Researcher: The target is UPF0235 protein M2A_0704 from Tepidicaulis: MSGGPEKAGEKGAGLRSHPEGLALTLKVVPGAKASRIDGWEEDADGSPLLRLRVSAAPEKGKANGAVLKLLAKSLGLPAGRLRVLSGQTGRTKVVLIEDAQRQEGGALTARLEAAARKK

The starting binder is a nanobody: QVQLVESGGGLVQAGGSLRLSCAASGATSSLKVMTWFRQAPGKEREFVAAVFLRSGFTTYLPSVKGRFTISRDNAKNTVYLQMSSLKPEDTAVYYCGGNKGSRILFYGEGDYWGQGTQVTVSS

A model of the two together, with the target as the first chain:
């Protein structure tokens, strides 16, 4: 096994190390008919973003609660383990999974992708 | 317009290997993502693997991770699926998809699709 989940094509590539856990960058589409995880998007730098939609209104700040609820459900974690680190009013957000260990990144990524496969 | 043509399917015994190819032609500079899906009779189309053509980021269906490898040859406008340790459950028609958007969507939504290539794994 080479170095870990940060390399392209390896488990955990969308989740990044953070001093307090693992961080995940999101692209959020608010105001959808139903909340769901869509899959991966690539930003201008080639970095993967998890694309998701939420049914909350598009007003600034309203989507954060819905985003955290969707992620917590998809990850199988309590909502209190999740915190918005940046992008509180924007569509690109960074969320921290508090106290997540680096070796958990692959399993957590697999849960997000499994949720994206559900209709 | 982009045309996608799959090849490399066939009959193989369990534990065997196959390499699928998806050759793209036409306005291929517009493609950002290429994806493999599969569909067994009576089942919904299932995401298998995808690659962002610029960055090389890949993602896989969990049941094939470690057994299948998606790769690209941008100079040939071709994407491959190397399948190893094949199981009867991998039996399906494998479809290549292509997207102009920089998004991997795990539902079978895509701008372009190939005709499919049959993979049959005997026990």
């Amino acid at each position: 096994m080479s170095g870990g989940p940060e390399k392209a094509g390896e488990k955990g590539a969308g989740l990044r190390s953070h001093p307090e856990g693992l961080a995940l960058t999101l692209k959020v589409v608010p105001g959808a008919k139903a909340s769901r995880i869509d899959g991966w998007e690539e930003d201008a730098d080639g970095s993967p973003l998890l694309r998701l939609r939420v049914s909350a209104a598009p007003e600034k700040g309203k989507a954060n609660g819905a985003v955290l609820k969707l992620l917590a459900k998809s990850l199988g974690l309590p909502a209190g383990r999740l915190r918005v680190l940046s992008g509180q009013t924007g569509r690109t957000k960074v969320v921290l999974i508090e106290d997540a260990q680096r070796q958990e990144g692959g399993a957590l990524t697999a849960r997000l992708e499994a949720a994206a496969r559900k209709k | 317009q982009v045309q996608l043509v799959e090849s490399g399917g066939g009959l193989v015994q369990a534990g065997g290997s196959l390499r699928l190819s998806c050759a793209a032609s036409g306005a291929t500079s517009s493609l950002k993502v290429m994806t493999w899906f599969r569909q067994a009779p009576g089942k919904e189309r299932e995401f298998v693997a995808a690659v962002f053509l610029r960055s090389g980021f890949t993602t896989y269906l969990p049941s094939v991770k470690g057994r299948f490898t998606i790769s690209r040859d941008n100079a040939k406008n071709t994407v491959y699926l190397q399948m190893s340790s094949l199981k009867p459950e991998d039996t399906a028609v494998y479809y290549c998809g292509g997207n102009k958007g920089s998004r991997i969507l795990f539902y079978g939504e895509g701008d372009y699709w190939g005709q499919g290539t049959q993979v049959t794994v005997s026990s």

Where does it sit?

Modeller: Its CDR2 and CDR3 loops meet a target strand around W40, E41 and E42, the adjoining turn, and a helix bearing E113, A116 and R117. Numbering is sequential along each chain, with no antibody scheme. All structures and binding changes here are computed, not measured.

Researcher: What does G101T do? This CDR3 glycine has no consistent contact with the target.

Modeller: It is predicted to strengthen binding, and the variant becomes the best design so far. Threonine makes no consistent contact either, so contacts don't explain the gain. Its branched side chain may restrain the loop.

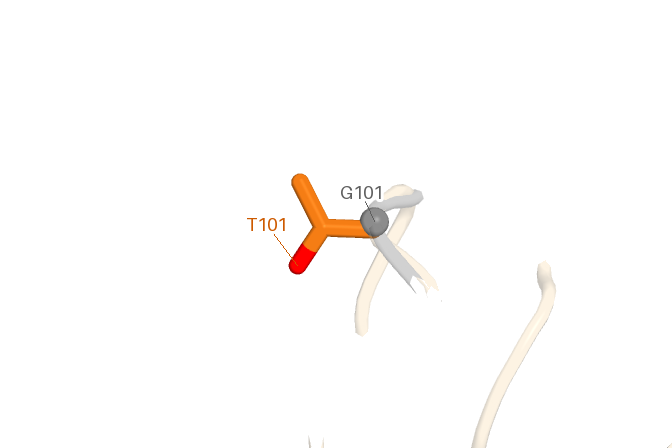
G101T, with the old residue gray and the new one orange; target residues, blue in close-ups, are too distant to appear. These views use one predicted model apiece and draw its polar contacts as dashes; some don't hold up in repeat predictions, and the text doesn't count them.

Researcher: And G108P, at another CDR3 glycine without a lasting target contact?

Modeller: Predicted binding is about the same, so glycine stays. Proline also finds no steady partner. Binder F106 gains packing on target W40 while binder Y107 loses hydrogen bonds to the backbone of target K118 and K119, changes that may cancel.

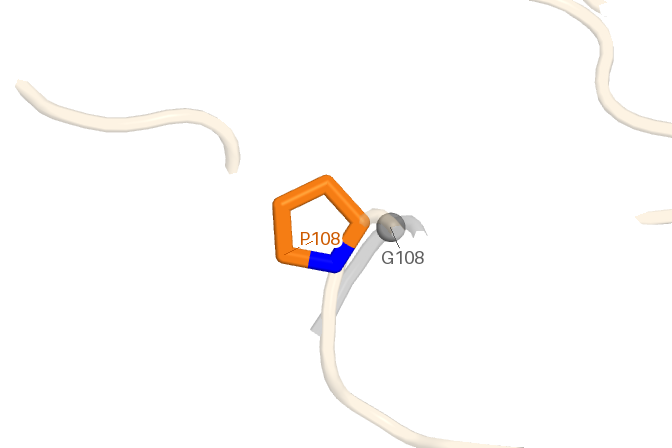
G108P, with no target residue near enough to draw.

Researcher: I104 in CDR3 forms a backbone-to-backbone hydrogen bond with target W40. What about I104G?

Modeller: That is predicted to weaken binding greatly, leaving no reliable placement for the nanobody. Glycine could form the same bond, so isoleucine probably contributes nonpolar bulk or helps shape the loop.

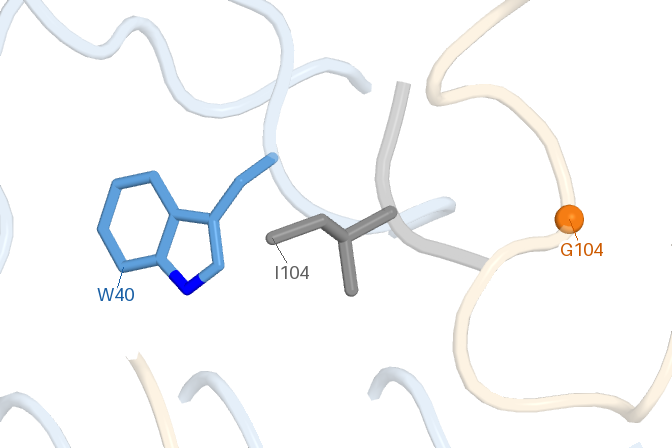
I104G laid onto the earlier design's pose, beside target W40.

Researcher: How does F106L fare? This CDR3 ring rests against E113, A116 and R117 of the target helix.

Modeller: It is predicted to weaken binding. Leucine packs only against target A116. Binder Y107 gains a hydrogen bond to that residue's backbone, but binder R103 loses its salt bridge with target E41. The smaller side chain likely covers too little of the helix.

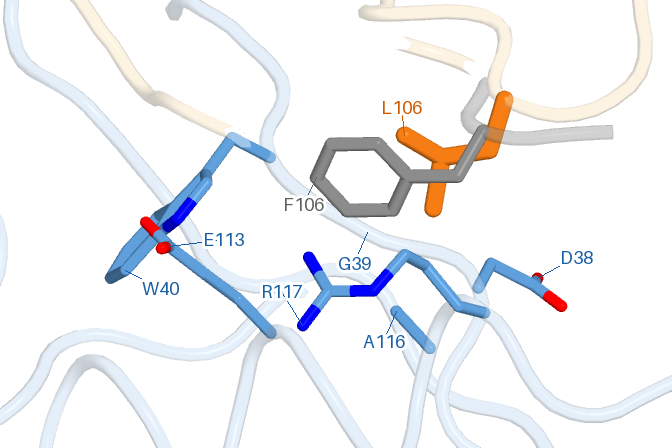
F106L with target W40, E113, A116 and R117.

Researcher: In CDR2, F52 lies against target W40, E41 and E42. What happens with F52D?

Modeller: Binding is predicted to weaken sharply, and no dependable complex emerges. Aspartate removes a broad packing surface and probably brings negative charge too near the target's glutamates.

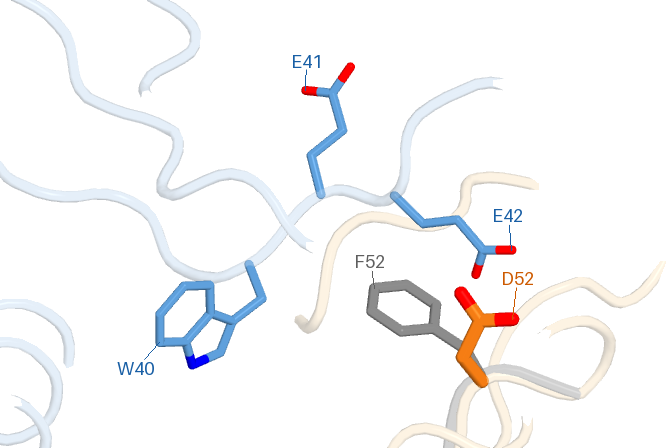
F52D superimposed on the earlier design's pose, with target W40, E41 and E42.

Researcher: Take L105V+Y107L in CDR3. L105 only grazes target D38. Y107 contacts target R36, K118 and K119, and hydrogen-bonds to R36 and the target backbone from R117 to K119.

Modeller: The pair leaves predicted binding essentially unchanged and is not kept. V105 still just brushes target D38. L107 lies against target R117, K118 and K119 without the hydrogen bonds, and binder F106 reaches target W40. This variant cannot separate the two mutations' effects.

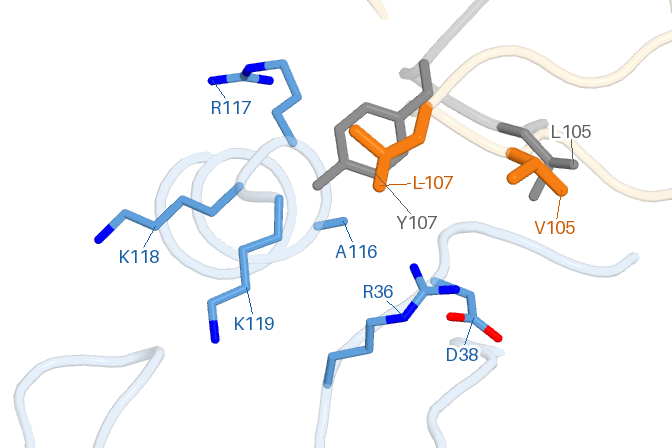
L105V+Y107L with target R36, D38 and A116 through K119.

Researcher: What about I104T, at the isoleucine whose backbone pairs with target W40?

Modeller: Threonine is predicted to weaken binding severely. It preserves the pairing and adds a hydrogen bond to the target W40 backbone, while binder F106 loses contact with target E113. Those contacts hardly explain so large a drop. Taken with glycine, it suggests that isoleucine's nonpolar bulk matters, since threonine shares its branching.

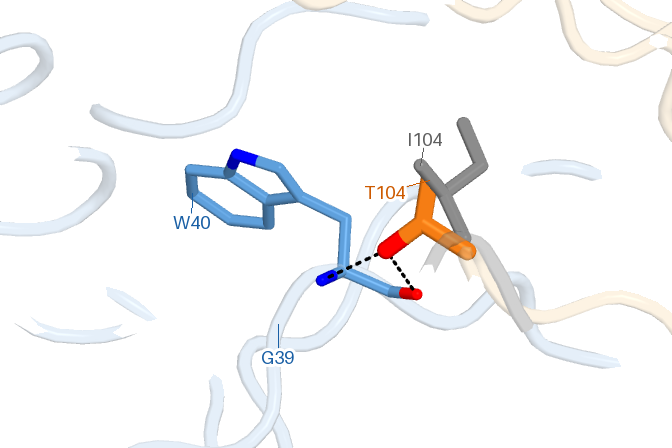
I104T beside target G39 and W40.

Researcher: Y107F removes the hydroxyl from the tyrosine that bonds to target R36 and the backbone of R117 through K119. What follows?

Modeller: Predicted binding holds about level, so tyrosine stays. Phenylalanine rests against target R117, K118 and K119 without those bonds, and binder F106 loses its packing on target E113. The bonds seem to add little net benefit, perhaps because water can satisfy the same groups.

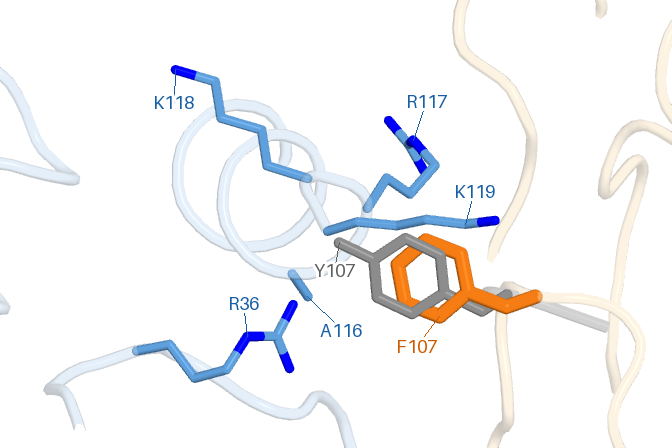
Y107F with target R36 and A116 through K119.

Researcher: T59 in CDR2 hydrogen-bonds to target E113. What does T59Y do?

Modeller: This mutation is predicted to weaken binding. Tyrosine trades that bond for packing on target W40, and the nanobody shifts. New contacts form, including binder L61 with target R117, but binder F57 leaves target A13 and W40, and binder S55 leaves target G46. The larger ring may displace CDR2.

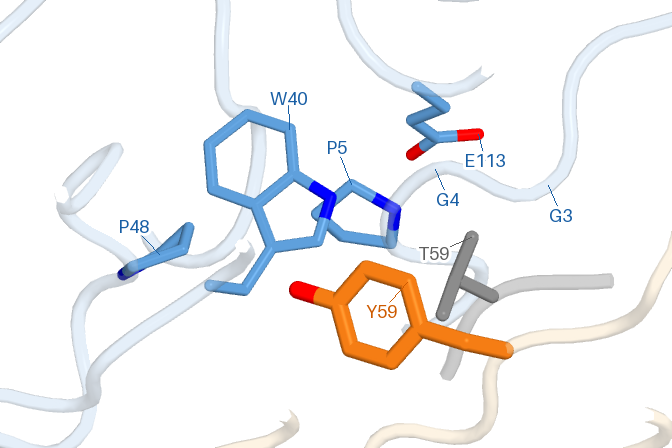
T59Y with target residues including W40, P48 and E113.

Researcher: And F52L, replacing the ring against target W40, E41 and E42?

Modeller: It is predicted to weaken binding substantially. Leucine keeps the glutamate contacts but misses target W40. Despite added contacts from binder F47 and R54, binder R103 loses its salt bridge to target E41, and binder F106 leaves target E113. With aspartate also faring poorly, this position appears to need the ring's size and shape.

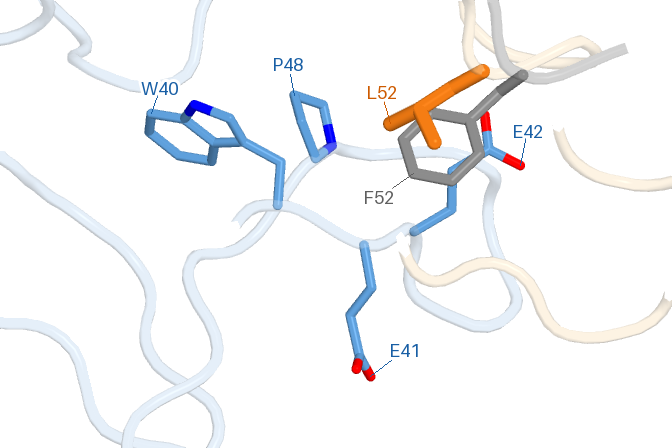
F52L with target W40, E41, E42 and P48.

Researcher: What about Y107L alone? The tyrosine still packs and hydrogen-bonds between target R36 and the target's C-terminal end.

Modeller: Leucine is predicted to strengthen binding and joins G101T in the best design so far. It contacts target R36, R117 and K119, and binder F106 gains packing on target W40. Leucine may fit the hydrocarbon stems of those basic residues better than either ring. The result also suggests that L105V offset this benefit earlier.

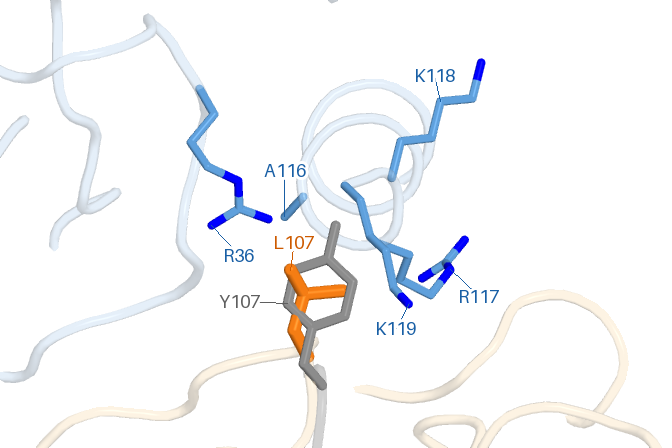
Y107L with target R36 and A116 through K119.

Researcher: Consider S55E+G56K in CDR2. S55 hydrogen-bonds to target E42 and touches target G46, while G56 has no regular partner.

Modeller: Together they are predicted to weaken binding greatly, with no trustworthy bound arrangement. Glutamate might be repelled by target E42, or the turn might need glycine's flexibility. Neither mutation can be blamed alone.

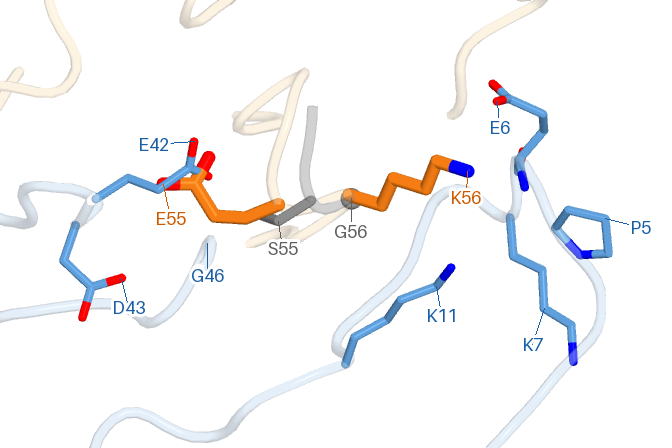
S55E+G56K laid onto the earlier design's pose, with target residues including E42, D43 and G46.

Researcher: How about S55T+S102G? S55 has those same contacts, and S102 in CDR3 packs against target E42 and pairs with its backbone.

Modeller: This variant is predicted to strengthen binding, so both mutations carry forward. T55 keeps the contact with target G46 but loses the hydrogen bond, and G102 retains the backbone pairing. Binder F52 exchanges target W40 for P48. The loops may settle more comfortably, though the contacts give no clear reason and neither mutation is isolated.

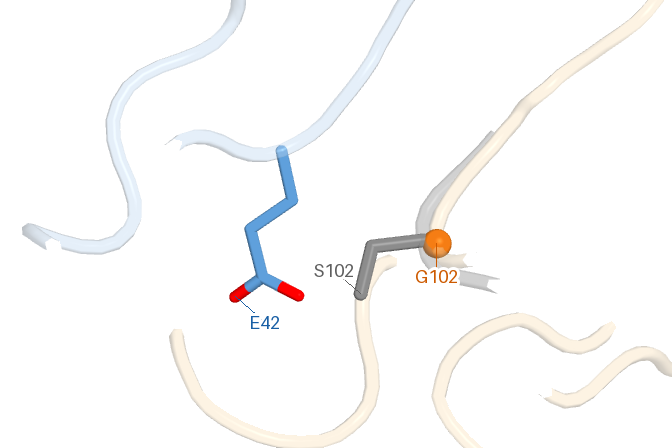
S102G beside target E42.

Researcher: L107 now touches target R36 and K119. What does L107Y do in this background?

Modeller: Restoring tyrosine is predicted to weaken binding, so leucine stays. Tyrosine packs along target R117 through K119 and hydrogen-bonds to the backbone there. Although other contacts appear, binder F106 loses its packing on target W40 and its backbone bond with target D38. Leucine may therefore help by letting its neighbour sit better.

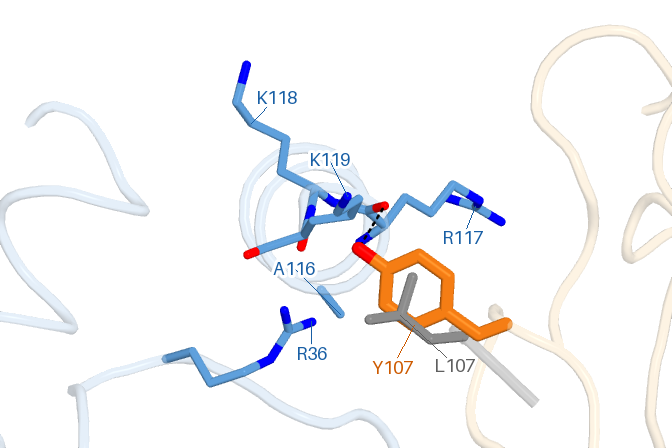
L107Y with target R36 and A116 through K119.

Researcher: And T59I+R103E? T59 hydrogen-bonds to target E113, while R103 in CDR3 forms a salt bridge with target E41 and lies against the like-charged target R51.

Modeller: Binding is predicted to weaken drastically, and the nanobody has no credible position. Isoleucine cannot make threonine's hydrogen bond, and glutamate could repel target E41 even if it suits R51. Either or both could be responsible.

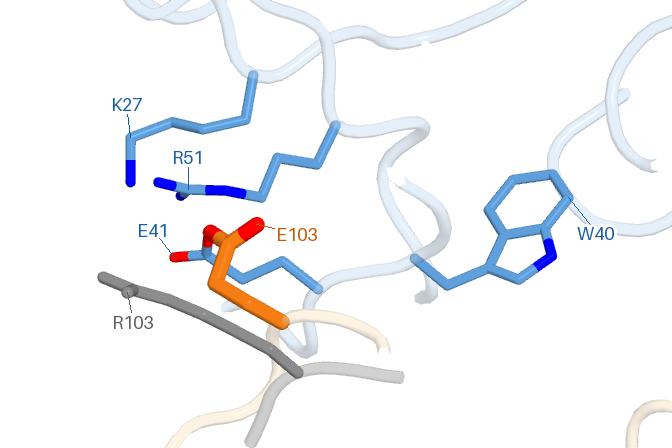
R103E superimposed on the earlier design's pose, with target K27, W40, E41 and R51.

Researcher: Which design is best overall?

Modeller: S55T+G101T+S102G+Y107L, which is predicted to strengthen binding greatly over the start and has a confidently modelled interface. Its sequence is: QVQLVESGGGLVQAGGSLRLSCAASGATSSLKVMTWFRQAPGKEREFVAAVFLRTGFTTYLPSVKGRFTISRDNAKNTVYLQMSSLKPEDTAVYYCGGNKTGRILFLGEGDYWGQGTQVTVSS

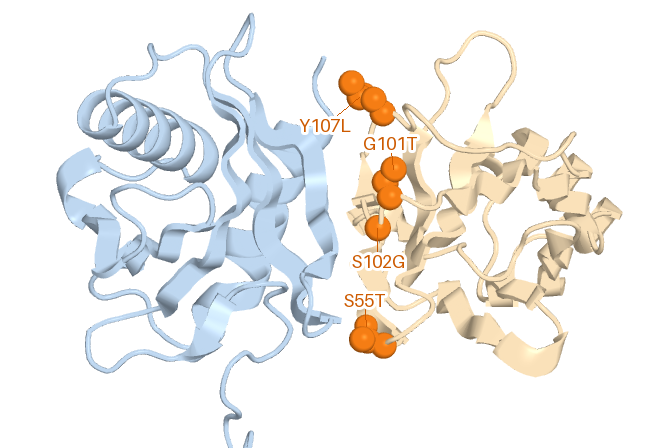
The final complex, with the target pale blue, the binder pale orange and side chains that differ from the start as orange spheres.

Researcher: What does this target want from a binder?

Modeller: The predictions favor a CDR3 that pairs with the target strand, using the backbones of binder positions 102, 104 and 106 against target E42, W40 and D38. They prefer nonpolar isoleucine at binder 104, phenylalanine at 52 and 106, and leucine over tyrosine at 107. Threonine at binder 101 is favored, as is T55 together with G102. The best model also keeps binder F57 against target W40, binder T59 bonded to target E113, and binder R103 paired with target E41.

The predictions argue against shrinking binder 52, 104 or 106, or putting a bulky ring at 59. Acidic side chains near target E41 and E42 also look risky, although that evidence is mixed with other changes. Here, well-fitted nonpolar side chains appear to matter more than extra hydrogen bonds.